Side-chain changes in a minibinder for Clostridium LexA

The target is the LexA repressor from Clostridium, possibly just one domain of it. Its binding site includes helical residues such as F10, I17, V26, R42, I45 and E49, along with a loop running from K21 to T25.

Target sequence: MLTEKQKEIFDIIKNYIENKKIPPTVREICKLSGISSTSAIRGYINKLEKEVYILKEKGCCRSIRIQKIS

Starting binder, 75 residues long: PSEAELRRRELIREARDDMQLLALMAIIIRETGLDSEEIKASIISQAESIVNAAASYGADLGPNEDYVISLLLNQ

Structure prediction before any mutation:
């Protein structure tokens, strides 16, 4: 399950890719998130990869794709 | 370890971290439907650049690149 901050980082990356058509760098993620530590961003990236991978293994990956802010 | 070896280890670690970020991006675009050919080509190009940089440090990140590519193809 994604924490509030993890979901924020995920959304930042998704929106960046959608708008720019290129992946953001770690430094750009730091800037957009307001987190100054690249080490902290790396920690979030590692957790996000594991959480999405776990959801895929359980067949729950669609919940990430179809989860909308309502 | 020597100062040069510590620098080499740091550069290799950074390359692995960058490749992990590309893997995450590949997963994100697949799960959110942002997997256009333009975006996938950008990820592949960056992965190749990282592999080349890591090779100059003596590290083989080709398997890491293969993983990223496999994520892009599993749509």
């Amino acid at each position: 399950m994604l924490t509030e901050k993890q979901k924020e980082i995920f959304d930042i990356i998704k929106n960046y890719i959608e708008n720019k058509k290129i992946p953001p760098t770690v430094r750009e993620i730091c800037k957009l998130s307001g987190i100054s530590s690249t080490s902290a961003i790396r920690g979030y990236i590692n957790k996000l990869e594991k959480e999405v991978y776990i959801l895929k293994e359980k067949g729950c990956c669609r919940s990430i794709r179809i989860q909308k802010i309502s | 370890p020597s100062e040069a070896e510590l620098r080499r280890r740091e550069l290799i670690r950074e390359a692995r971290d960058d490749m992990q970020l590309l893997a995450l991006m590949a997963i994100i675009i697949r799960e959110t439907g942002l997997d256009s050919e333009e975006i996938k080509a950008s990820i592949i190009s960056q992965a190749e650049s990282i592999v080349n940089a890591a090779a100059s440090y003596g590290a083989d990140l080709g398997p890491n690149e293969d993983y990223v590519i496999s994520l892009l193809l599993n749509q």

The binder meets this site mainly through its first two helices and is the current lead until another design replaces it. All structures and effects of sequence changes described here are inferred by computation, not measured.

The first design changes M to F at position 25, in helix 1, and computed binding stays about level. Methionine rests against the target's I17, P23 and P24; phenylalanine keeps these contacts and also reaches I13. Either hydrophobic side chain seems to suit this patch, and M25 stays.

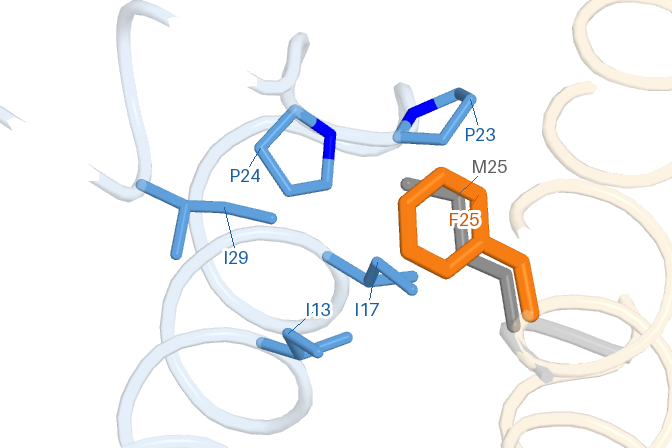
M to F at binder position 25 near target I13, I17, P23 and P24, with the old side chain gray, the new one orange and target residues blue. The close-ups each come from a single predicted structure, whose polar contacts are dashed; the text follows the consensus of the predictions, so the two can differ.

Changing D to E at position 18, also in helix 1, brings a large predicted gain. Aspartate has no steady contact, whereas glutamate lies against the target's T25 and V26 and hydrogen-bonds to the V26 backbone. The binder's S42 also gains a hydrogen bond, to the backbone of target K21. One extra methylene probably puts the carboxylate within comfortable reach of its partner. This design becomes the current lead.

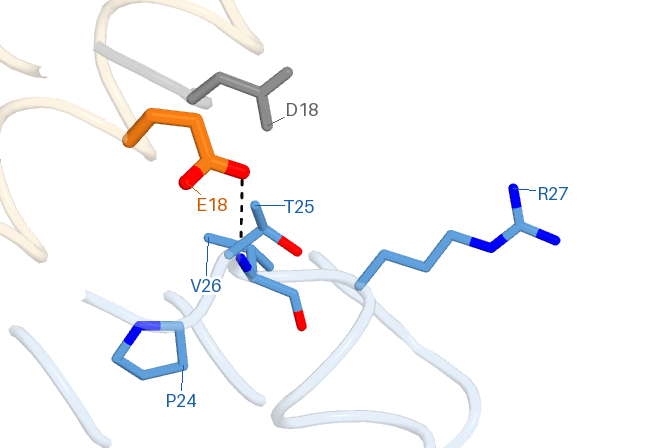
D to E at binder position 18, with target P24, T25, V26 and R27.

With D to E at position 17 and L to F at position 34, the modelled interface deteriorates sharply. In the current lead, D17 forms a salt bridge with target R42, and L34, in the loop after helix 1, touches target E18. The variant cannot be placed with confidence, so its contacts offer no explanation and neither change can be singled out. Both are dropped.

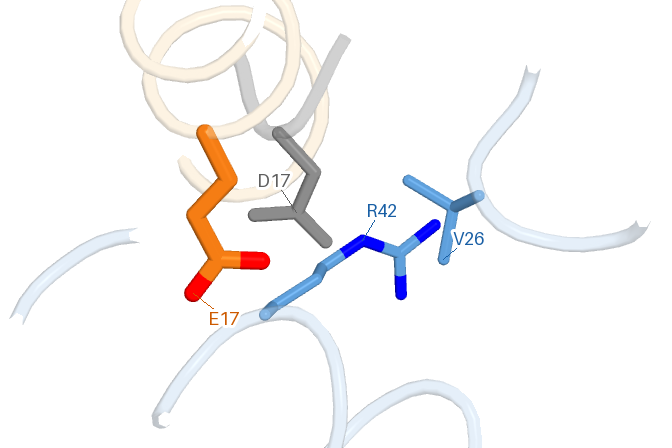
D to E at binder position 17, with target V26 and R42.

Q to E at position 20 makes little difference to the prediction. Glutamine, in helix 1, sits against target I45 and hydrogen-bonds to N46, while glutamate only grazes them. Those contacts apparently contribute little here, and Q20 is retained.

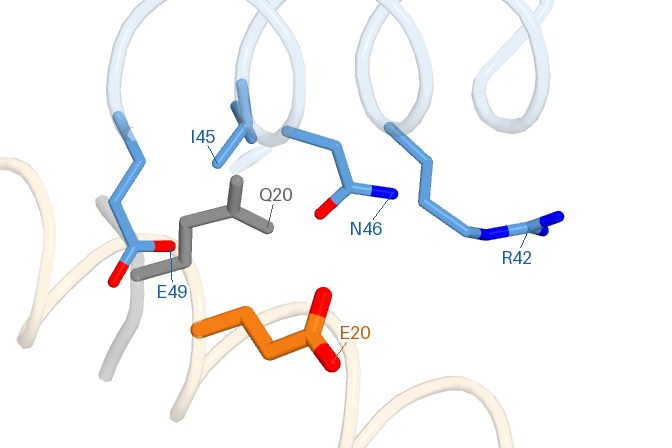
Q to E at binder position 20, with target R42, I45, N46 and E49.

A design combining E to I at position 18 with Y to E at position 67 comes out far behind in the prediction. Isoleucine cannot make the side-chain hydrogen bond to the target's V26 backbone and finds no steady contact. In helix 3, where tyrosine only brushed target E49, glutamate hydrogen-bonds to Y53 but puts a negative charge near E49. Binder L21, E38 and S42 lose contacts too. The missing bond and the repulsion could both contribute, and neither change is kept.

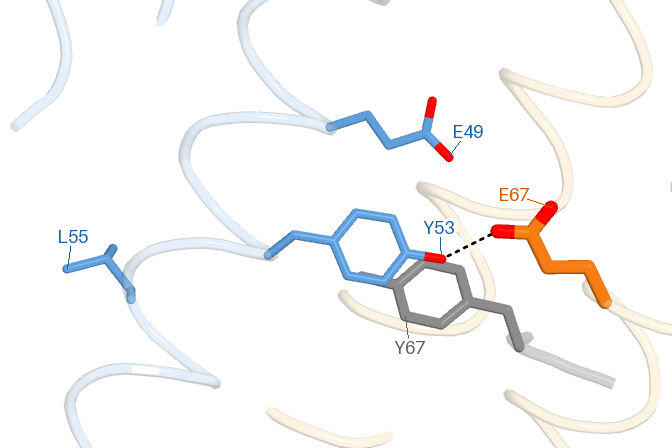
Y to E at binder position 67, with target E49, Y53 and L55.

When L becomes H at position 34, computed binding goes down steeply. Leucine's contact with target E18 gives way to a model with no reliable placement. A polar ring may be a poor substitute for leucine in this loop, though there are no contacts to confirm it. L34 stays.

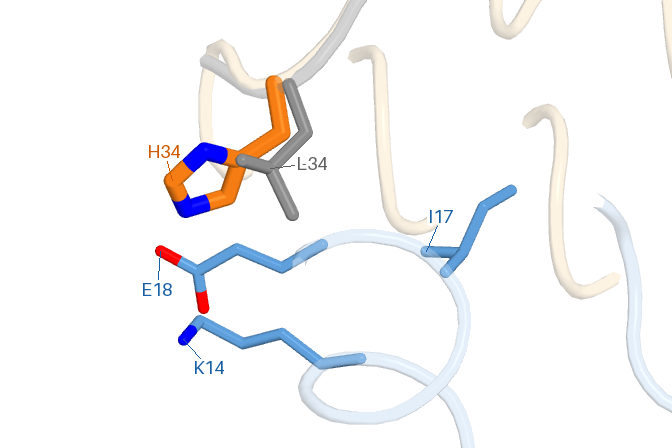
L to H at binder position 34, overlaid on the earlier design's pose, with target K14, I17 and E18.

The next design changes Q to R at position 46 and Y to R at position 67, and the modelled interface improves. In helix 2, R46 keeps glutamine's contact with target P23 and adds a hydrogen bond to its backbone. R67 replaces a glancing contact with a salt bridge to target E49. Arginine's long, positive side chain suits both a backbone carbonyl and a carboxylate, but the credit cannot be divided from this design. Both changes enter the current lead.

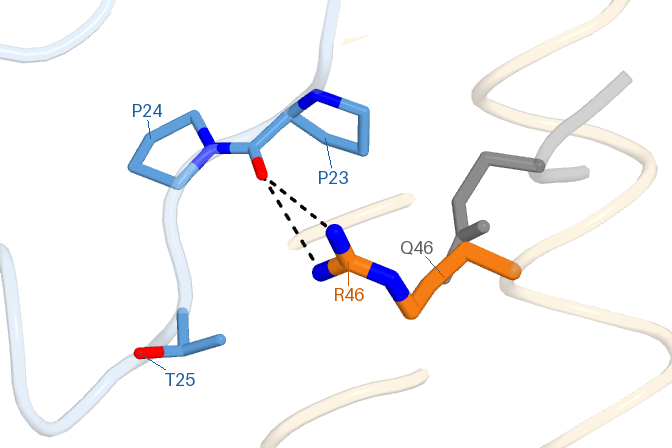
Q to R at binder position 46, with target P23, P24 and T25.

L to Y at position 34 gives a predicted loss. Tyrosine touches target E18 just as leucine does, but contacts shift elsewhere: binder E31, for example, moves from target C61 to V52, and binder S42 leaves target I22. Every ring tried at position 34 has been part of a design that falls behind, suggesting that leucine's shape fits better. The change is discarded.

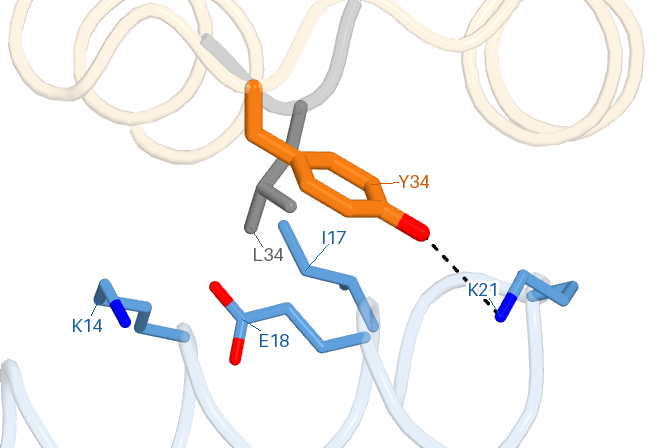
L to Y at binder position 34, with target K14, I17, E18 and K21.

After a change of E to S at position 38, in helix 2, computed binding is essentially unchanged. The short serine loses glutamate's contact with target K21, and the hydrogen bond from binder S42 to the K21 backbone also disappears. These interactions seem dispensable in this setting, but the current lead keeps E38.

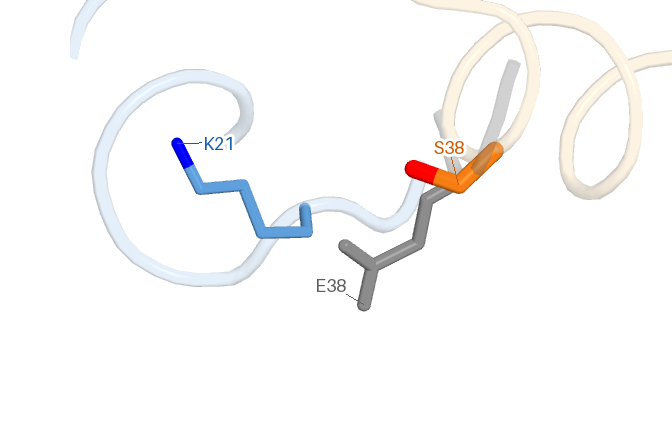
E to S at binder position 38, with target K21.

Changing L to K at position 21 causes a large predicted loss. From helix 1, leucine nestles among the target's T25, V26, I29 and I45; with lysine, the binder has no dependable pose. Burying a charge in such nonpolar surroundings is a likely cost. Leucine remains.

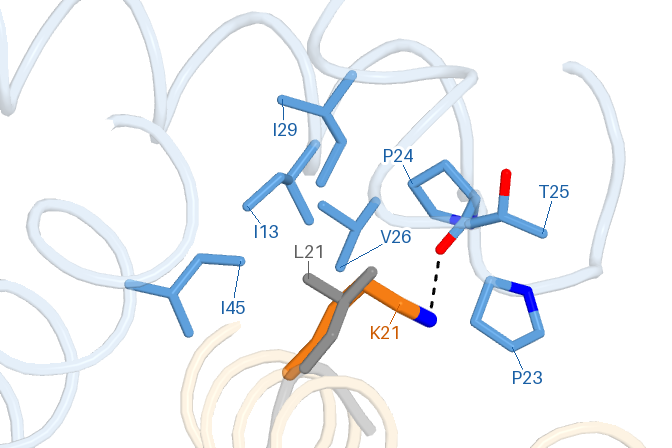
L to K at binder position 21, with target T25, V26, I29 and I45 among the surrounding residues.

With E to D at position 18 and L to S at position 21, the design comes out behind in the prediction. Aspartate manages the hydrogen bond to the target's V26 backbone here, but lacks glutamate's packing against T25 and V26. Of leucine's partners, serine retains only I45. Both shorter side chains cover less of the same patch, so either may contribute, and both are rejected.

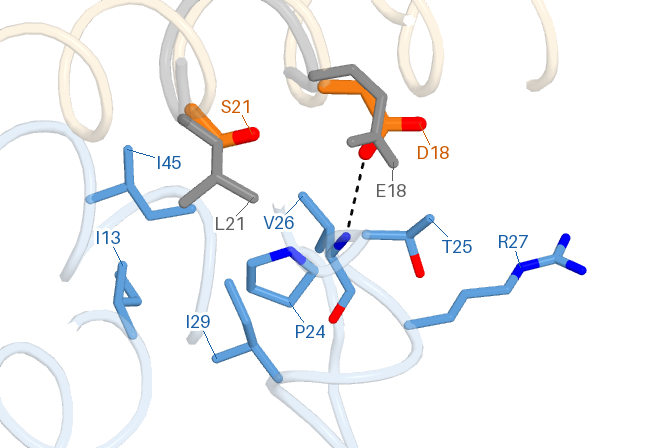
L to S at binder position 21 and E to D at position 18, with target T25, V26, I29 and I45 among their neighbors.

For E to M at position 31, late in helix 1, computed binding goes up. Glutamate touches only target C61, while methionine also reaches F10, V52 and I64. Further along the helix, binder L24 picks up target V52, and binder Q20 gains a hydrogen bond to E49. A flexible, nonpolar side chain probably suits this hydrophobic cluster better than a carboxylate does. M31 joins the current lead.

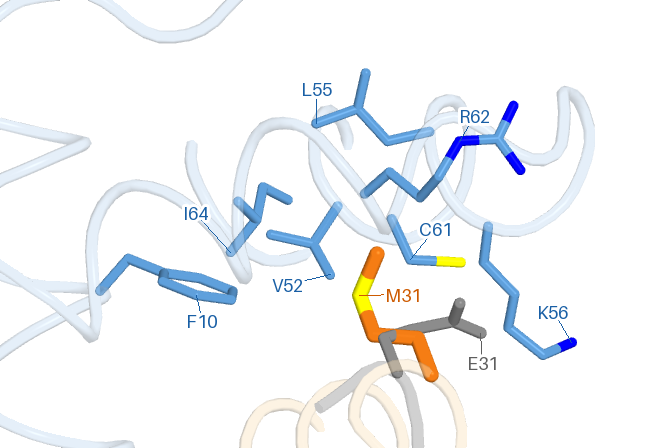
E to M at binder position 31, with target F10, V52, C61 and I64 among the residues drawn.

The change of R to L at position 46 makes the modelled interface deteriorate greatly. Leucine still touches target P23 but cannot hydrogen-bond to its backbone. Binder E18 also loses its contact with target T25 and its bond to V26. The earlier glutamine lacked the P23 bond yet allowed those E18 contacts, so the trouble may go beyond one bond: a polar side chain could help seat the binder along this loop. R46 stays.

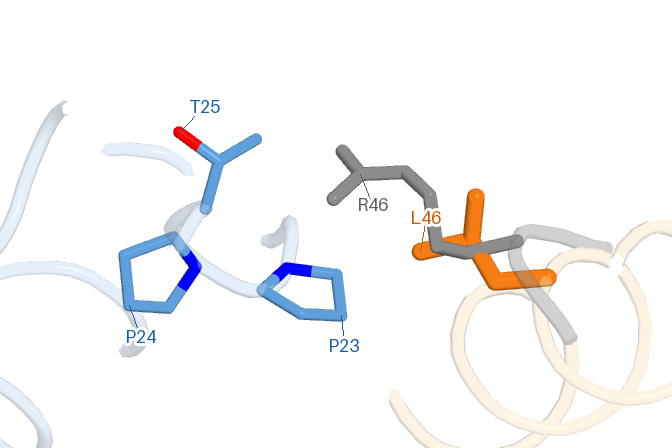
R to L at binder position 46, with target P23, P24 and T25.

With L to F at position 24, in helix 1, computed binding goes down. Phenylalanine keeps leucine's contacts with target I13, I45, L48, E49 and V52 and adds F10, while binder I27 loses target Y53. The contacts do not clearly explain the loss, though the ring may crowd a space that leucine already fills. L24 is retained.

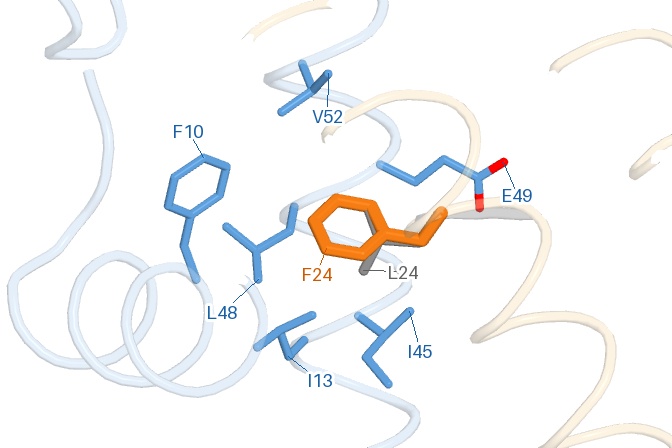
L to F at binder position 24, with target F10, I13, I45, L48, E49 and V52.

D to Y at position 17 results in a predicted loss. Tyrosine still lies against target R42 but cannot form aspartate's salt bridge, and binder R13 loses contact with R42 as well. The ring apparently cannot make up for the missing charge pair, so D17 stays.

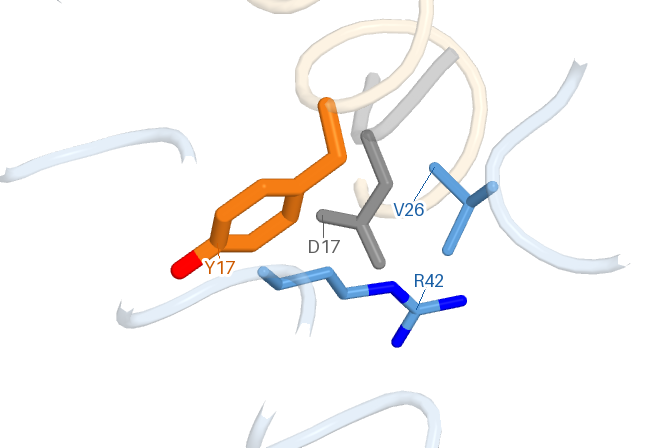
D to Y at binder position 17, with target V26 and R42.

Changing I to R at position 28 leaves the design far behind in the prediction. Isoleucine, in helix 1, presses against target F10 and I13, whereas the arginine variant has no trustworthy pose. A long, charged side chain is probably hard to accommodate on this hydrophobic surface, and the change is dropped.

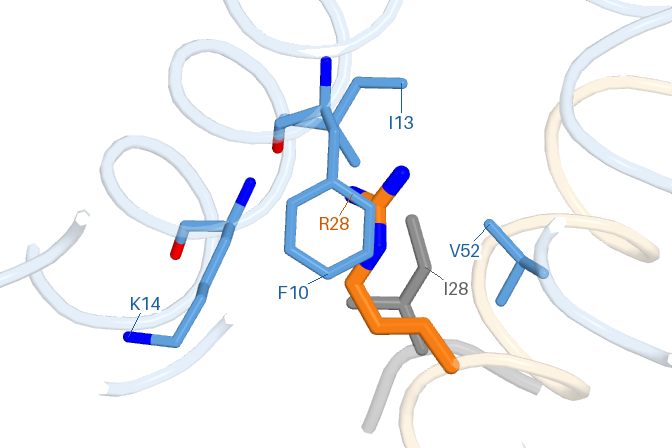
I to R at binder position 28, overlaid on the earlier design's pose, with target F10, I13, K14 and V52.

The best design overall carries D to E at position 18, E to M at 31, Q to R at 46 and Y to R at 67. It comes out far ahead of the start in the prediction, with a confidently modelled interface.

Final binder: PSEAELRRRELIREARDEMQLLALMAIIIRMTGLDSEEIKASIISRAESIVNAAASYGADLGPNEDRVISLLLNQ

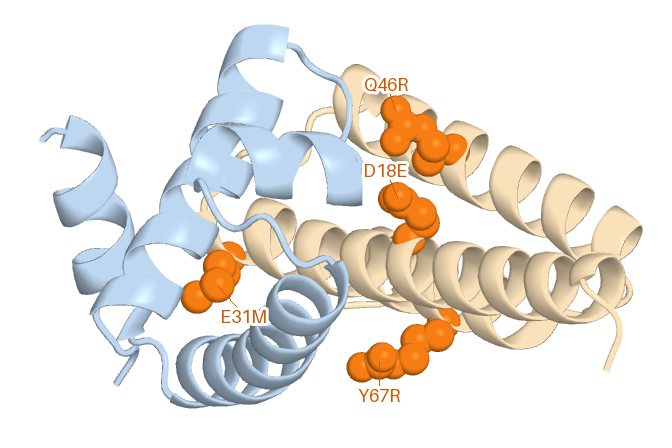
The final complex, with the target pale blue, the binder pale orange and side chains that differ from the start as orange spheres.

Against this target, the predictions favor a hydrophobic face on binder helix 1: leucine at 21 for target V26, I29 and I45, leucine at 24 for I45, L48 and V52, isoleucine at 28 for F10 and I13, and methionine at 31 for F10, V52, C61 and I64. Around that face, they favor polar side chains of the right reach and charge: aspartate at 17 for target R42, glutamate at 18 for the V26 backbone and arginine at 46 for the P23 backbone. Arginine at 67 complements target E49, though its benefit is not isolated.

Binder positions 20, 25 and 38 tolerate the substitutions tried. The predictions argue against positive charges at 21 and 28, a bulkier residue at 24, rings in place of L34, and losing the acid at 17 or the polar side chain at 46. An added contact is not always a predicted gain; its shape and chemistry need to suit that part of the target.